# Mutating a minibinder against the plasmid stabilization protein ParE

The target was plasmid stabilization system protein ParE from Duganella sp. CF402.

Target sequence: MVPSGNGAPAKLVIHWSPQAKQALSDTLLRIDQQDPRTSRLVLQRLERVLAVLAVRPELGTQVSRTGFRRFFIPKTGHYIDYRILGDEILISKWRRLTRRRKN

Starting binder sequence: NEKIKELIDALLDLFLQILQAIQNGEEPTEKAEEYLEKMEEALEKFKKAKKKSGGKSKLGPGAYRLYVRLYQIVKARIKKRKSA

The predicted pose of the binder on its target:
């Protein structure tokens, strides 16, 4: 049996835009002031999503015609927008999910 | 306070860099260890200033807790990578 990695897809390099980093920082600061256990959970769930996207970047839903994809961070009420640029992923947004108005 | 926010932003950036290295099977950068050392110094300064001022901080207790939490996560991840 061959070692792992022979049939595994290549891992993409993940980069964060300055805007996305700042948005994540602001979110963690607000959440930690309210409940520090929640901020740790957000970080843990983000880590899992990034590990998945590094191997399977196509899993996010395409957002409009611009080539951006969106991936929701489970149980956090937040999502990331990102692009696949060759062997890299650029995370361009970290945003809070806003429920649509009903009508 | 902008100085504490700058330190939190630096810790988060370092955390994201370490996640990147782990995901790629790479060693953390030399800068990661340098930044961790600077963050330990800042944490000690926060502890001393907090005792001196009777526990008051320009940022609320949530910001201080987040800083400590990020520092501990980063430290543990760097230590784990080095001992592998």
């Amino acid at each position: 049996m061959v070692p792992s990695g022979n049939g595994a897809p290549a891992k993409l390099v993940i980069h964060w835009s300055p805007q996305a980093k700042q948005a994540l920082s602001d979110t963690l600061l607000r959440i930690d002031q309210q409940d520090p256990r929640t901020s740790r959970l957000v970080l843990q769930r983000l880590e899992r999503v990034l590990a998945v996207l590094a191997v399977r970047p196509e899993l996010g839903t395409q957002v409009s015609r611009t080539g951006f994809r969106r991936f929701f961070i489970p149980k956090t009420g937040h999502y990331i927008d990102y692009r696949i640029l060759g062997d890299e992923i650029l995370i361009s947004k970290w945003r809070r999910l806003t429920r649509r108005r009903k009508n | 306070n902008e100085k504490i926010k700058e330190l939190i932003d630096a810790l988060l950036d370092l955390f994201l860099q370490i996640l990147q290295a782990i995901q790629n099977g790479e060693e953390p950068t030399e800068k990661a260890e340098e930044y961790l050392e600077k963050m330990e110094e800042a944490l000690e300064k926060f502890k001393k200033a907090k005792k001196k001022s009777g526990g008051k901080s320009k940022l609320g207790p949530g910001a201080y807790r987040l800083y400590v939490r990020l520092y501990q996560i980063v430290k543990a991840r760097i230590k784990k990578r080095k001992s592998a």

All structures and outcomes were computed rather than measured, with each effect judged by comparing predicted interfaces.

## 1. L19I+G60A

With L19I+G60A, binding was predicted to be better than with the starting sequence, which could not be reliably placed on the target. Ile19, in binder helix 1, rested against target Glu47. Ala60, in helix 3, made no lasting contact, although alanine generally stabilizes a helix better than glycine. Either mutation could have been responsible, and both entered the parent sequence, the design on which the next variant was built.

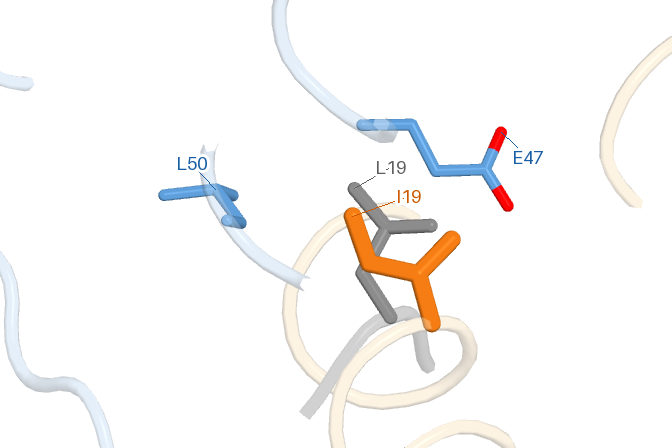
L19I beside target Glu47 and Leu50, with the old side chain in gray, the new one in orange and target residues in blue. In every panel, a dashed line is a polar contact in that particular model; the description keeps to bonds found in a majority of the models.

## 2. P61K

In the prediction, the binder with P61K underperformed the parent sequence. Pro61, early in binder helix 3, had no consistent contact with the target, yet with lysine there the binding mode became uncertain. Contacts did not explain this, though proline's rigidity may have helped shape the helix's beginning. Pro61 stayed.

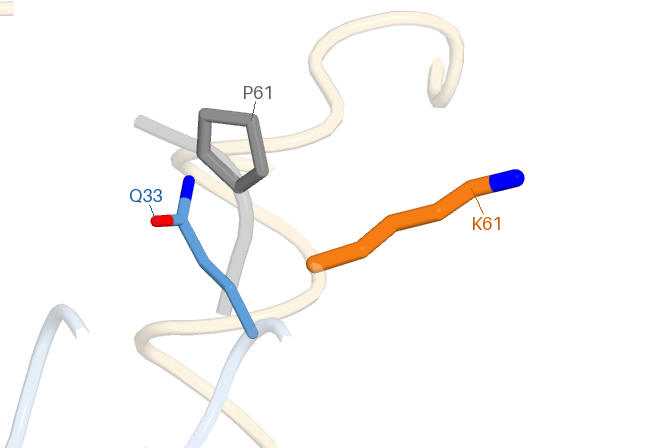
P61K near target Gln33, with the variant overlaid on the earlier design's pose.

## 3. L12Q+F15Y

L12Q+F15Y was likely very detrimental to binding, relative to the parent sequence. In binder helix 1, Leu12 had lain against target Leu24 and Ser25, and Phe15 against target Leu43. The variant had no dependable placement. Both mutations brought polar groups to largely hydrophobic contacts, a plausible cost, and both were dropped.

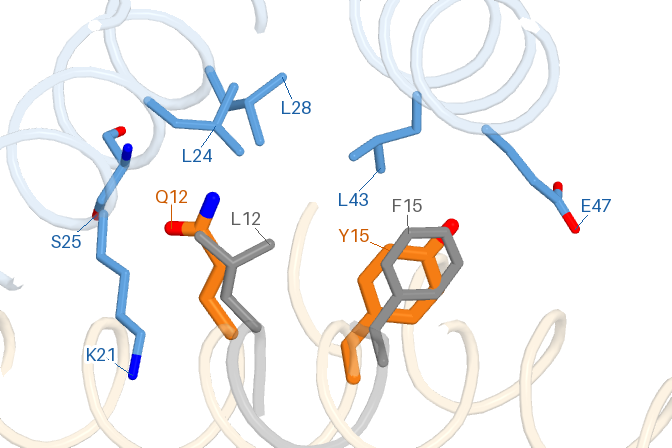
L12Q+F15Y with target Lys21, Leu24, Ser25, Leu28, Leu43 and Glu47.

## 4. Q23L+L66F

The Q23L+L66F variant's predicted affinity was higher than that of the parent sequence. At the end of binder helix 1, Gln23 had touched target Ala51 and made a backbone hydrogen bond to target Lys11. Leu23 reached both Leu50 and Ala51, nonpolar partners that suit it. In helix 3, Phe66 kept the old leucine's contacts with target Leu28 and Leu29 and extended to Asp32. Broader packing at either site may have helped, and both mutations were kept.

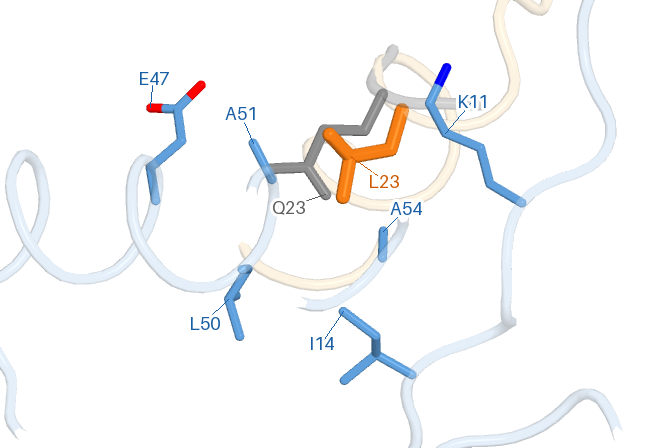
Q23L with target Lys11, Ile14, Glu47, Leu50, Ala51 and Ala54.

## 5. L70I

The modeled complex suggested that L70I greatly loosened binding compared with the parent sequence. Leu70, in binder helix 3, had only grazed target Leu43, whereas Ile70 sat against it. Binder Arg69 and Arg77 also gained packing with target Arg40 and Glu47, respectively. These added contacts did not account for the decline, though isoleucine's branching near the backbone may have fitted this helix poorly. Leu70 was retained.

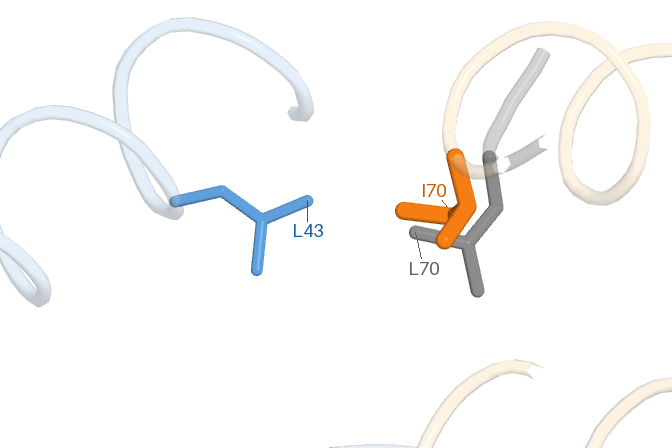
L70I beside target Leu43.

## 6. I8F+R69G+I73F+R77T

For this binder, I8F+R69G+I73F+R77T was predicted to hinder binding severely. Binder Arg69 and Arg77 had formed salt bridges with target Asp32 and Glu47, respectively, which glycine and threonine cannot do. Binder Ile8 had brushed target Ser25, and Ile73 had brushed target Arg40 and Leu43. The variant could not be positioned reliably. Lost charge pairs, bulky rings or a helix-weakening glycine could each have contributed, and none of the mutations was kept.

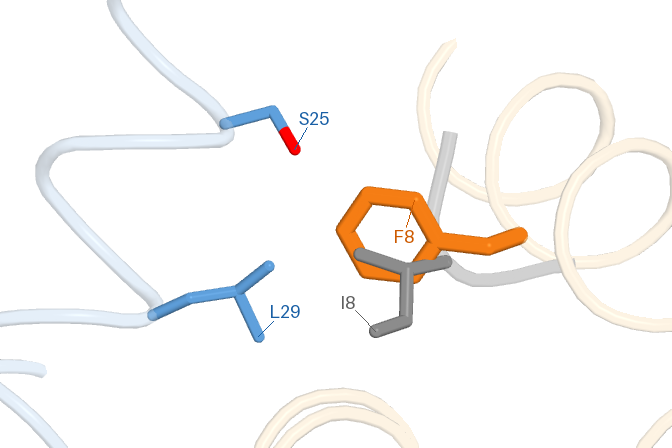
I8F with target Ser25 and Leu29.

## 7. F66P

With F66P, binding was expected to be far poorer than with the parent sequence. Binder Phe66 had covered target Leu28, Leu29 and Asp32, while proline reached only Asp32. Binder Leu12 gained contact with target Lys21, but the salt bridge from binder Lys5 to target Asp26 vanished, as did the hydrogen bond from binder Asp9 to target Ser25. Proline probably both uncovered the leucines and distorted helix 3. Phe66 stayed.

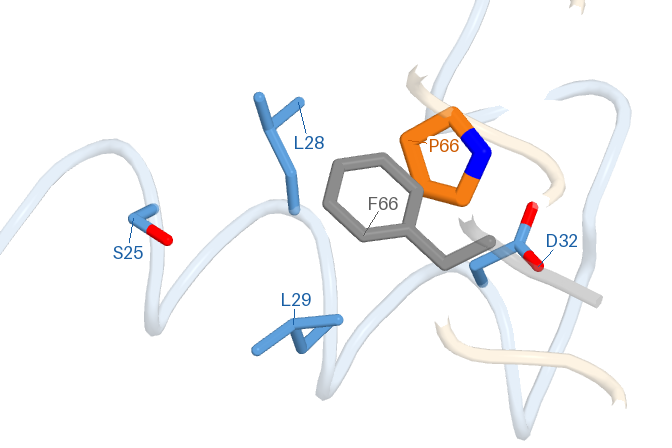
F66P with target Ser25, Leu28, Leu29 and Asp32.

## 8. F66Y+R77N

The binder with F66Y+R77N fell far short of the parent sequence in the prediction, and its placement became unreliable. Tyrosine added a hydroxyl to the ring that had lain on target Leu28, Leu29 and Asp32. Asparagine, short and neutral, could not reproduce binder Arg77's salt bridge to target Glu47. The two effects could not be separated, and both mutations were discarded.

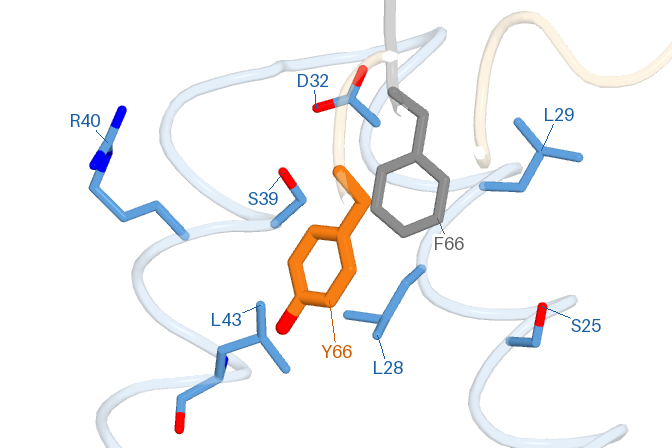
F66Y overlaid on the earlier design's pose, with target Ser25, Leu28, Leu29, Asp32, Ser39, Arg40 and Leu43.

## 9. N24Q

N24Q was predicted to be beneficial for binding, relative to the parent sequence. Asn24, in the loop after binder helix 1, had made only glancing contact with target Lys11. Gln24 hydrogen-bonded to the backbone of target Lys11 and Leu12, and binder Lys5 gained contact with target Leu29. Glutamine's extra methylene probably brought the same amide group within bonding distance. The mutation joined the parent sequence.

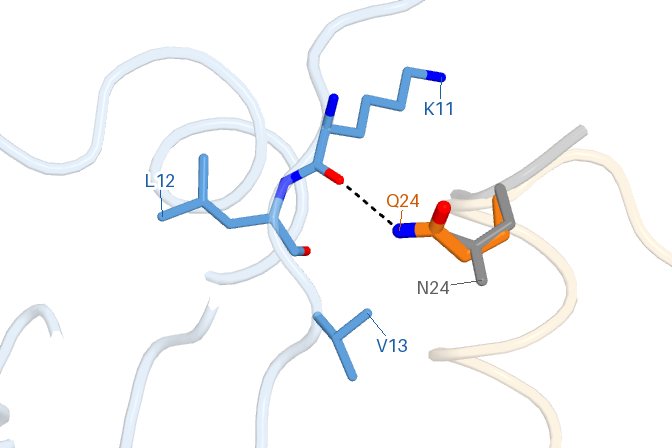
N24Q with target Lys11, Leu12 and Val13.

## 10. R69L

The R69L variant's computed affinity was lower than that of the parent sequence. Binder Arg69 had leaned on target Asp32 and Pro36 and formed a salt bridge with Asp32. Leu69 only skimmed those residues, along with target Ser39 and Arg40. This largely polar patch apparently suited a long, charged side chain better than a hydrophobic one, and Arg69 remained.

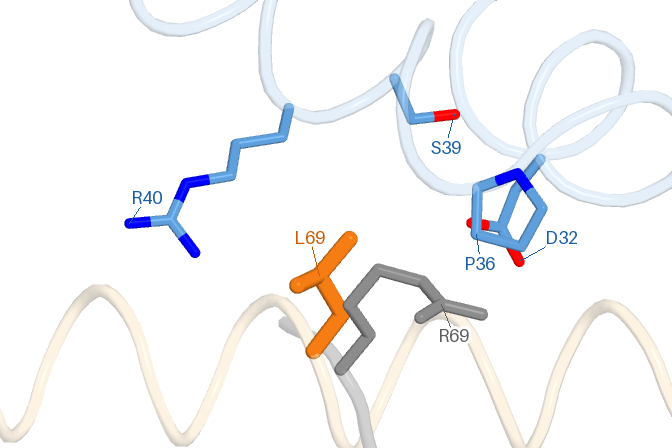
R69L with target Asp32, Pro36, Ser39 and Arg40.

## 11. L16Y+I73Y

The modeled complex indicated that L16Y+I73Y loosened binding substantially. In binder helix 1, Tyr16 kept leucine's contacts with target Trp16 and Lys21 and added Leu24. In helix 3, Ile73 had touched target Arg40, whereas Tyr73 met Leu43 and Gln44 and hydrogen-bonded to Glu47.

Elsewhere, binder Gln24, Leu70 and Arg77 gained packing, while binder Lys5 and Leu12 lost hold of target Leu29 and Leu24, respectively. The larger rings may have shifted the binder, but the contacts gave no clear explanation. Neither mutation was kept.

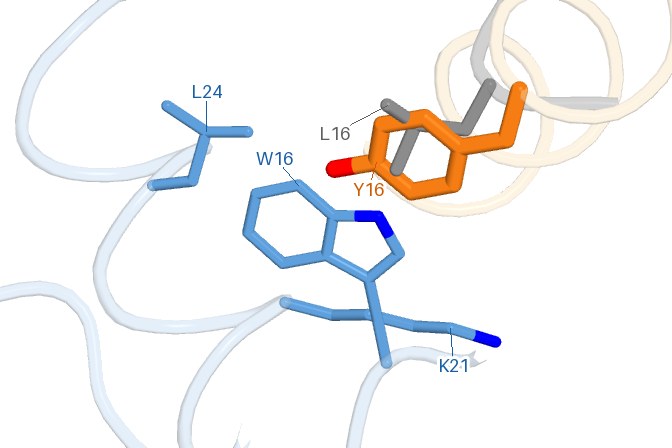
L16Y with target Trp16, Lys21 and Leu24.

## 12. F66M+R69K

For this binder, F66M+R69K hindered predicted binding. Binder Met66 preserved the contacts with target Leu28, Leu29 and Asp32 and added Ser39. Binder Lys69 kept the Asp32 salt bridge and hydrogen-bonded to target Ser39 and the Pro36 backbone, while binder Arg65 also paired with Asp32. The contacts did not explain the outcome, although flexible methionine may have covered the leucines less snugly than a ring. The parent sequence was unchanged.

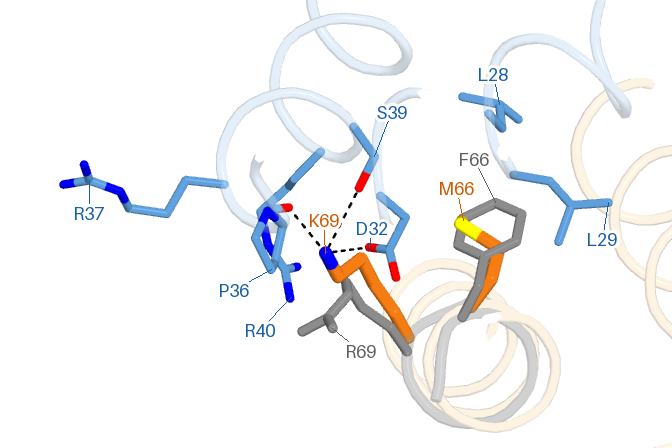
F66M+R69K with target Leu28, Leu29, Asp32, Pro36, Arg37, Ser39 and Arg40.

## 13. I19Y+L23V+R65K+R69K

With I19Y+L23V+R65K+R69K, binding was likely to be much poorer, and no convincing binding mode emerged. Binder Ile19 had rested on target Glu47, where tyrosine may have been too bulky. Valine may have been too short to replace binder Leu23 against target Leu50 and Ala51. The lysines preserved charge near target Asp32, which binder Arg65 had grazed and Arg69 had paired with. No single cause could be identified, and all were dropped.

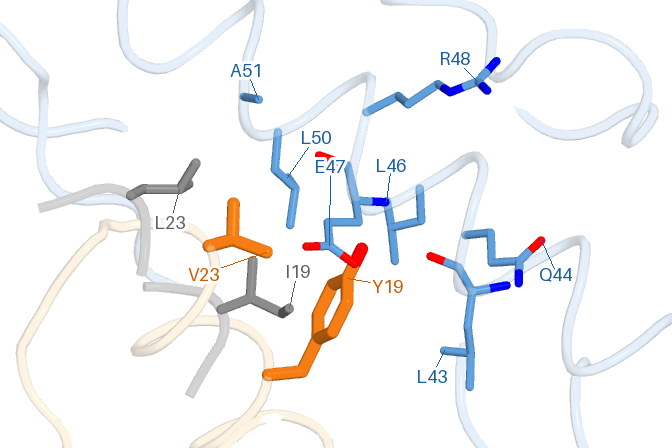
L23V and I19Y overlaid on the earlier design's pose, with target Leu43, Gln44, Leu46, Glu47, Arg48, Leu50 and Ala51.

## 14. L12M+G25D

The binder with L12M+G25D was predicted to outbind the parent sequence. Binder Met12 kept leucine's contacts with target Leu24 and Ser25 and also reached Lys21. In the binder's loop, Gly25 had made no lasting contact, whereas Asp25 lightly touched the oppositely charged target Lys11.

Binder Ala63 now met target Leu29, and binder Tyr67 hydrogen-bonded to target Ser25 as Asp9 let go of it. Binder Lys5 lost target Asp26 and Leu29. Longer nonpolar reach or matching charge may have helped, and both mutations were carried forward.

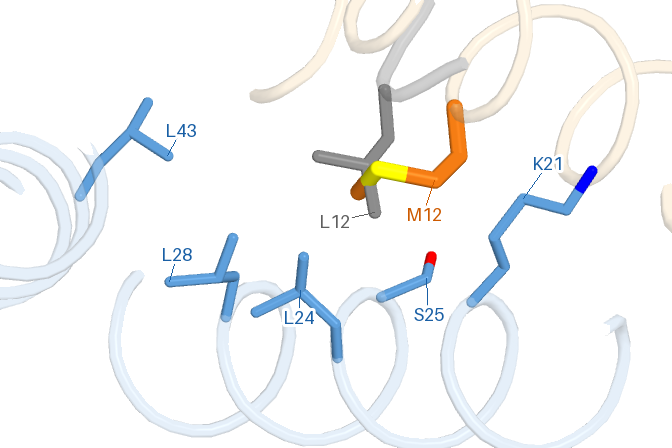
L12M with target Lys21, Leu24, Ser25, Leu28 and Leu43.

## 15. D9F+A21I+F46L+G62T

D9F+A21I+F46L+G62T was likely beneficial for binding, relative to the parent sequence. Binder Asp9 no longer had a regular partner, and Phe9 settled against target Pro18 and Lys21, whose carbon atoms suit an aromatic ring. Binder Thr62 rested on target Gln33, where glycine had only skimmed Leu29 and Gln33. Binder positions 21 and 46 made no consistent target contact before or after.

Binder Ile8 and Leu70 gained packing with target Leu29 and Leu43, respectively, while Arg69 lost it with target Pro36. The whole set was kept, with no mutation's share isolated.

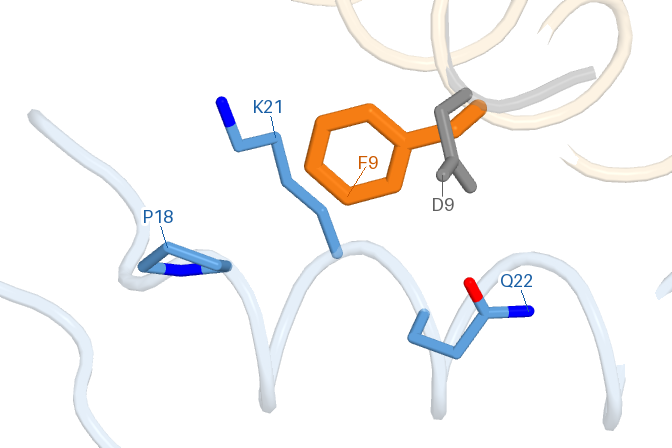
D9F with target Pro18, Lys21 and Gln22.

## 16. M12Q+F15L+K58L+L70F

The M12Q+F15L+K58L+L70F variant's predicted affinity was far lower than that of the parent sequence, and its placement was uncertain. Glutamine put a polar amide where binder Met12 had met target Lys21, Leu24 and Ser25. Binder Phe15 and Leu70 had both contacted target Leu43, and exchanging their shapes may have spoiled that fit. Binder Lys58 had only brushed target Gln33. As in variant 3, positions 12 and 15 changed together, so neither could be blamed alone. None of the mutations was kept.

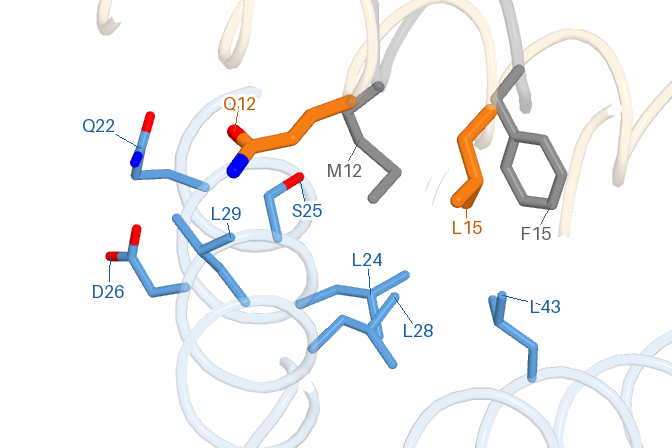
M12Q+F15L with target Gln22, Leu24, Ser25, Asp26, Leu28, Leu29 and Leu43.

## The final design

Variant 15 was the best overall, with a confidently modeled interface and far better predicted binding than the start. It carried D9F, L12M, L19I, A21I, Q23L, N24Q, G25D, F46L, G60A, G62T and L66F.

Final binder sequence: NEKIKELIFALMDLFLQIIQIILQDEEPTEKAEEYLEKMEEALEKLKKAKKKSGGKSKLAPTAYRFYVRLYQIVKARIKKRKSA

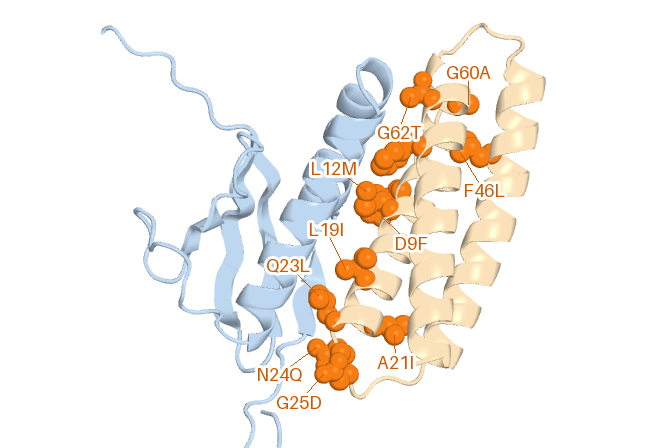
The final complex, with the target in pale blue, the binder in pale orange and side chains that differ from the start as orange spheres.

## What this target wants from a binder

The predictions favored a hydrophobic face spanning binder helices 1 and 3. On helix 1, Phe9, Met12 and Leu16 gathered around target Trp16, Pro18, Lys21 and Leu24, Ile8 met target Leu29, and Leu23 covered target Leu50 and Ala51. On helix 3, Phe66 lay across target Leu28 and Leu29, with Ala63, Thr62 and Ile73 touching target Leu29, Gln33 and Arg40, respectively. Binder Phe15 and Leu70 shared target Leu43.

Around that face, the models favored polar side chains with the right reach and charge. Binder Gln20 and Gln24 hydrogen-bonded to the target backbone at Ile14 and Leu12, and binder Tyr67 to target Ser25. Binder Asp13, Asp25 and Arg77 formed salt bridges with target Lys21, Lys11 and Glu47, respectively. Arginine was preferred to leucine at binder position 69, near target Asp32.

Single mutations argued against Lys61, Pro66, Leu69 and Ile70 in the binder. Combined mutations cast less certain doubt on glutamine at 12, on replacing Phe15, Phe66 or Arg77, and on aromatic rings at 16, 19 and 73. Extra contacts alone did not guarantee better predicted binding.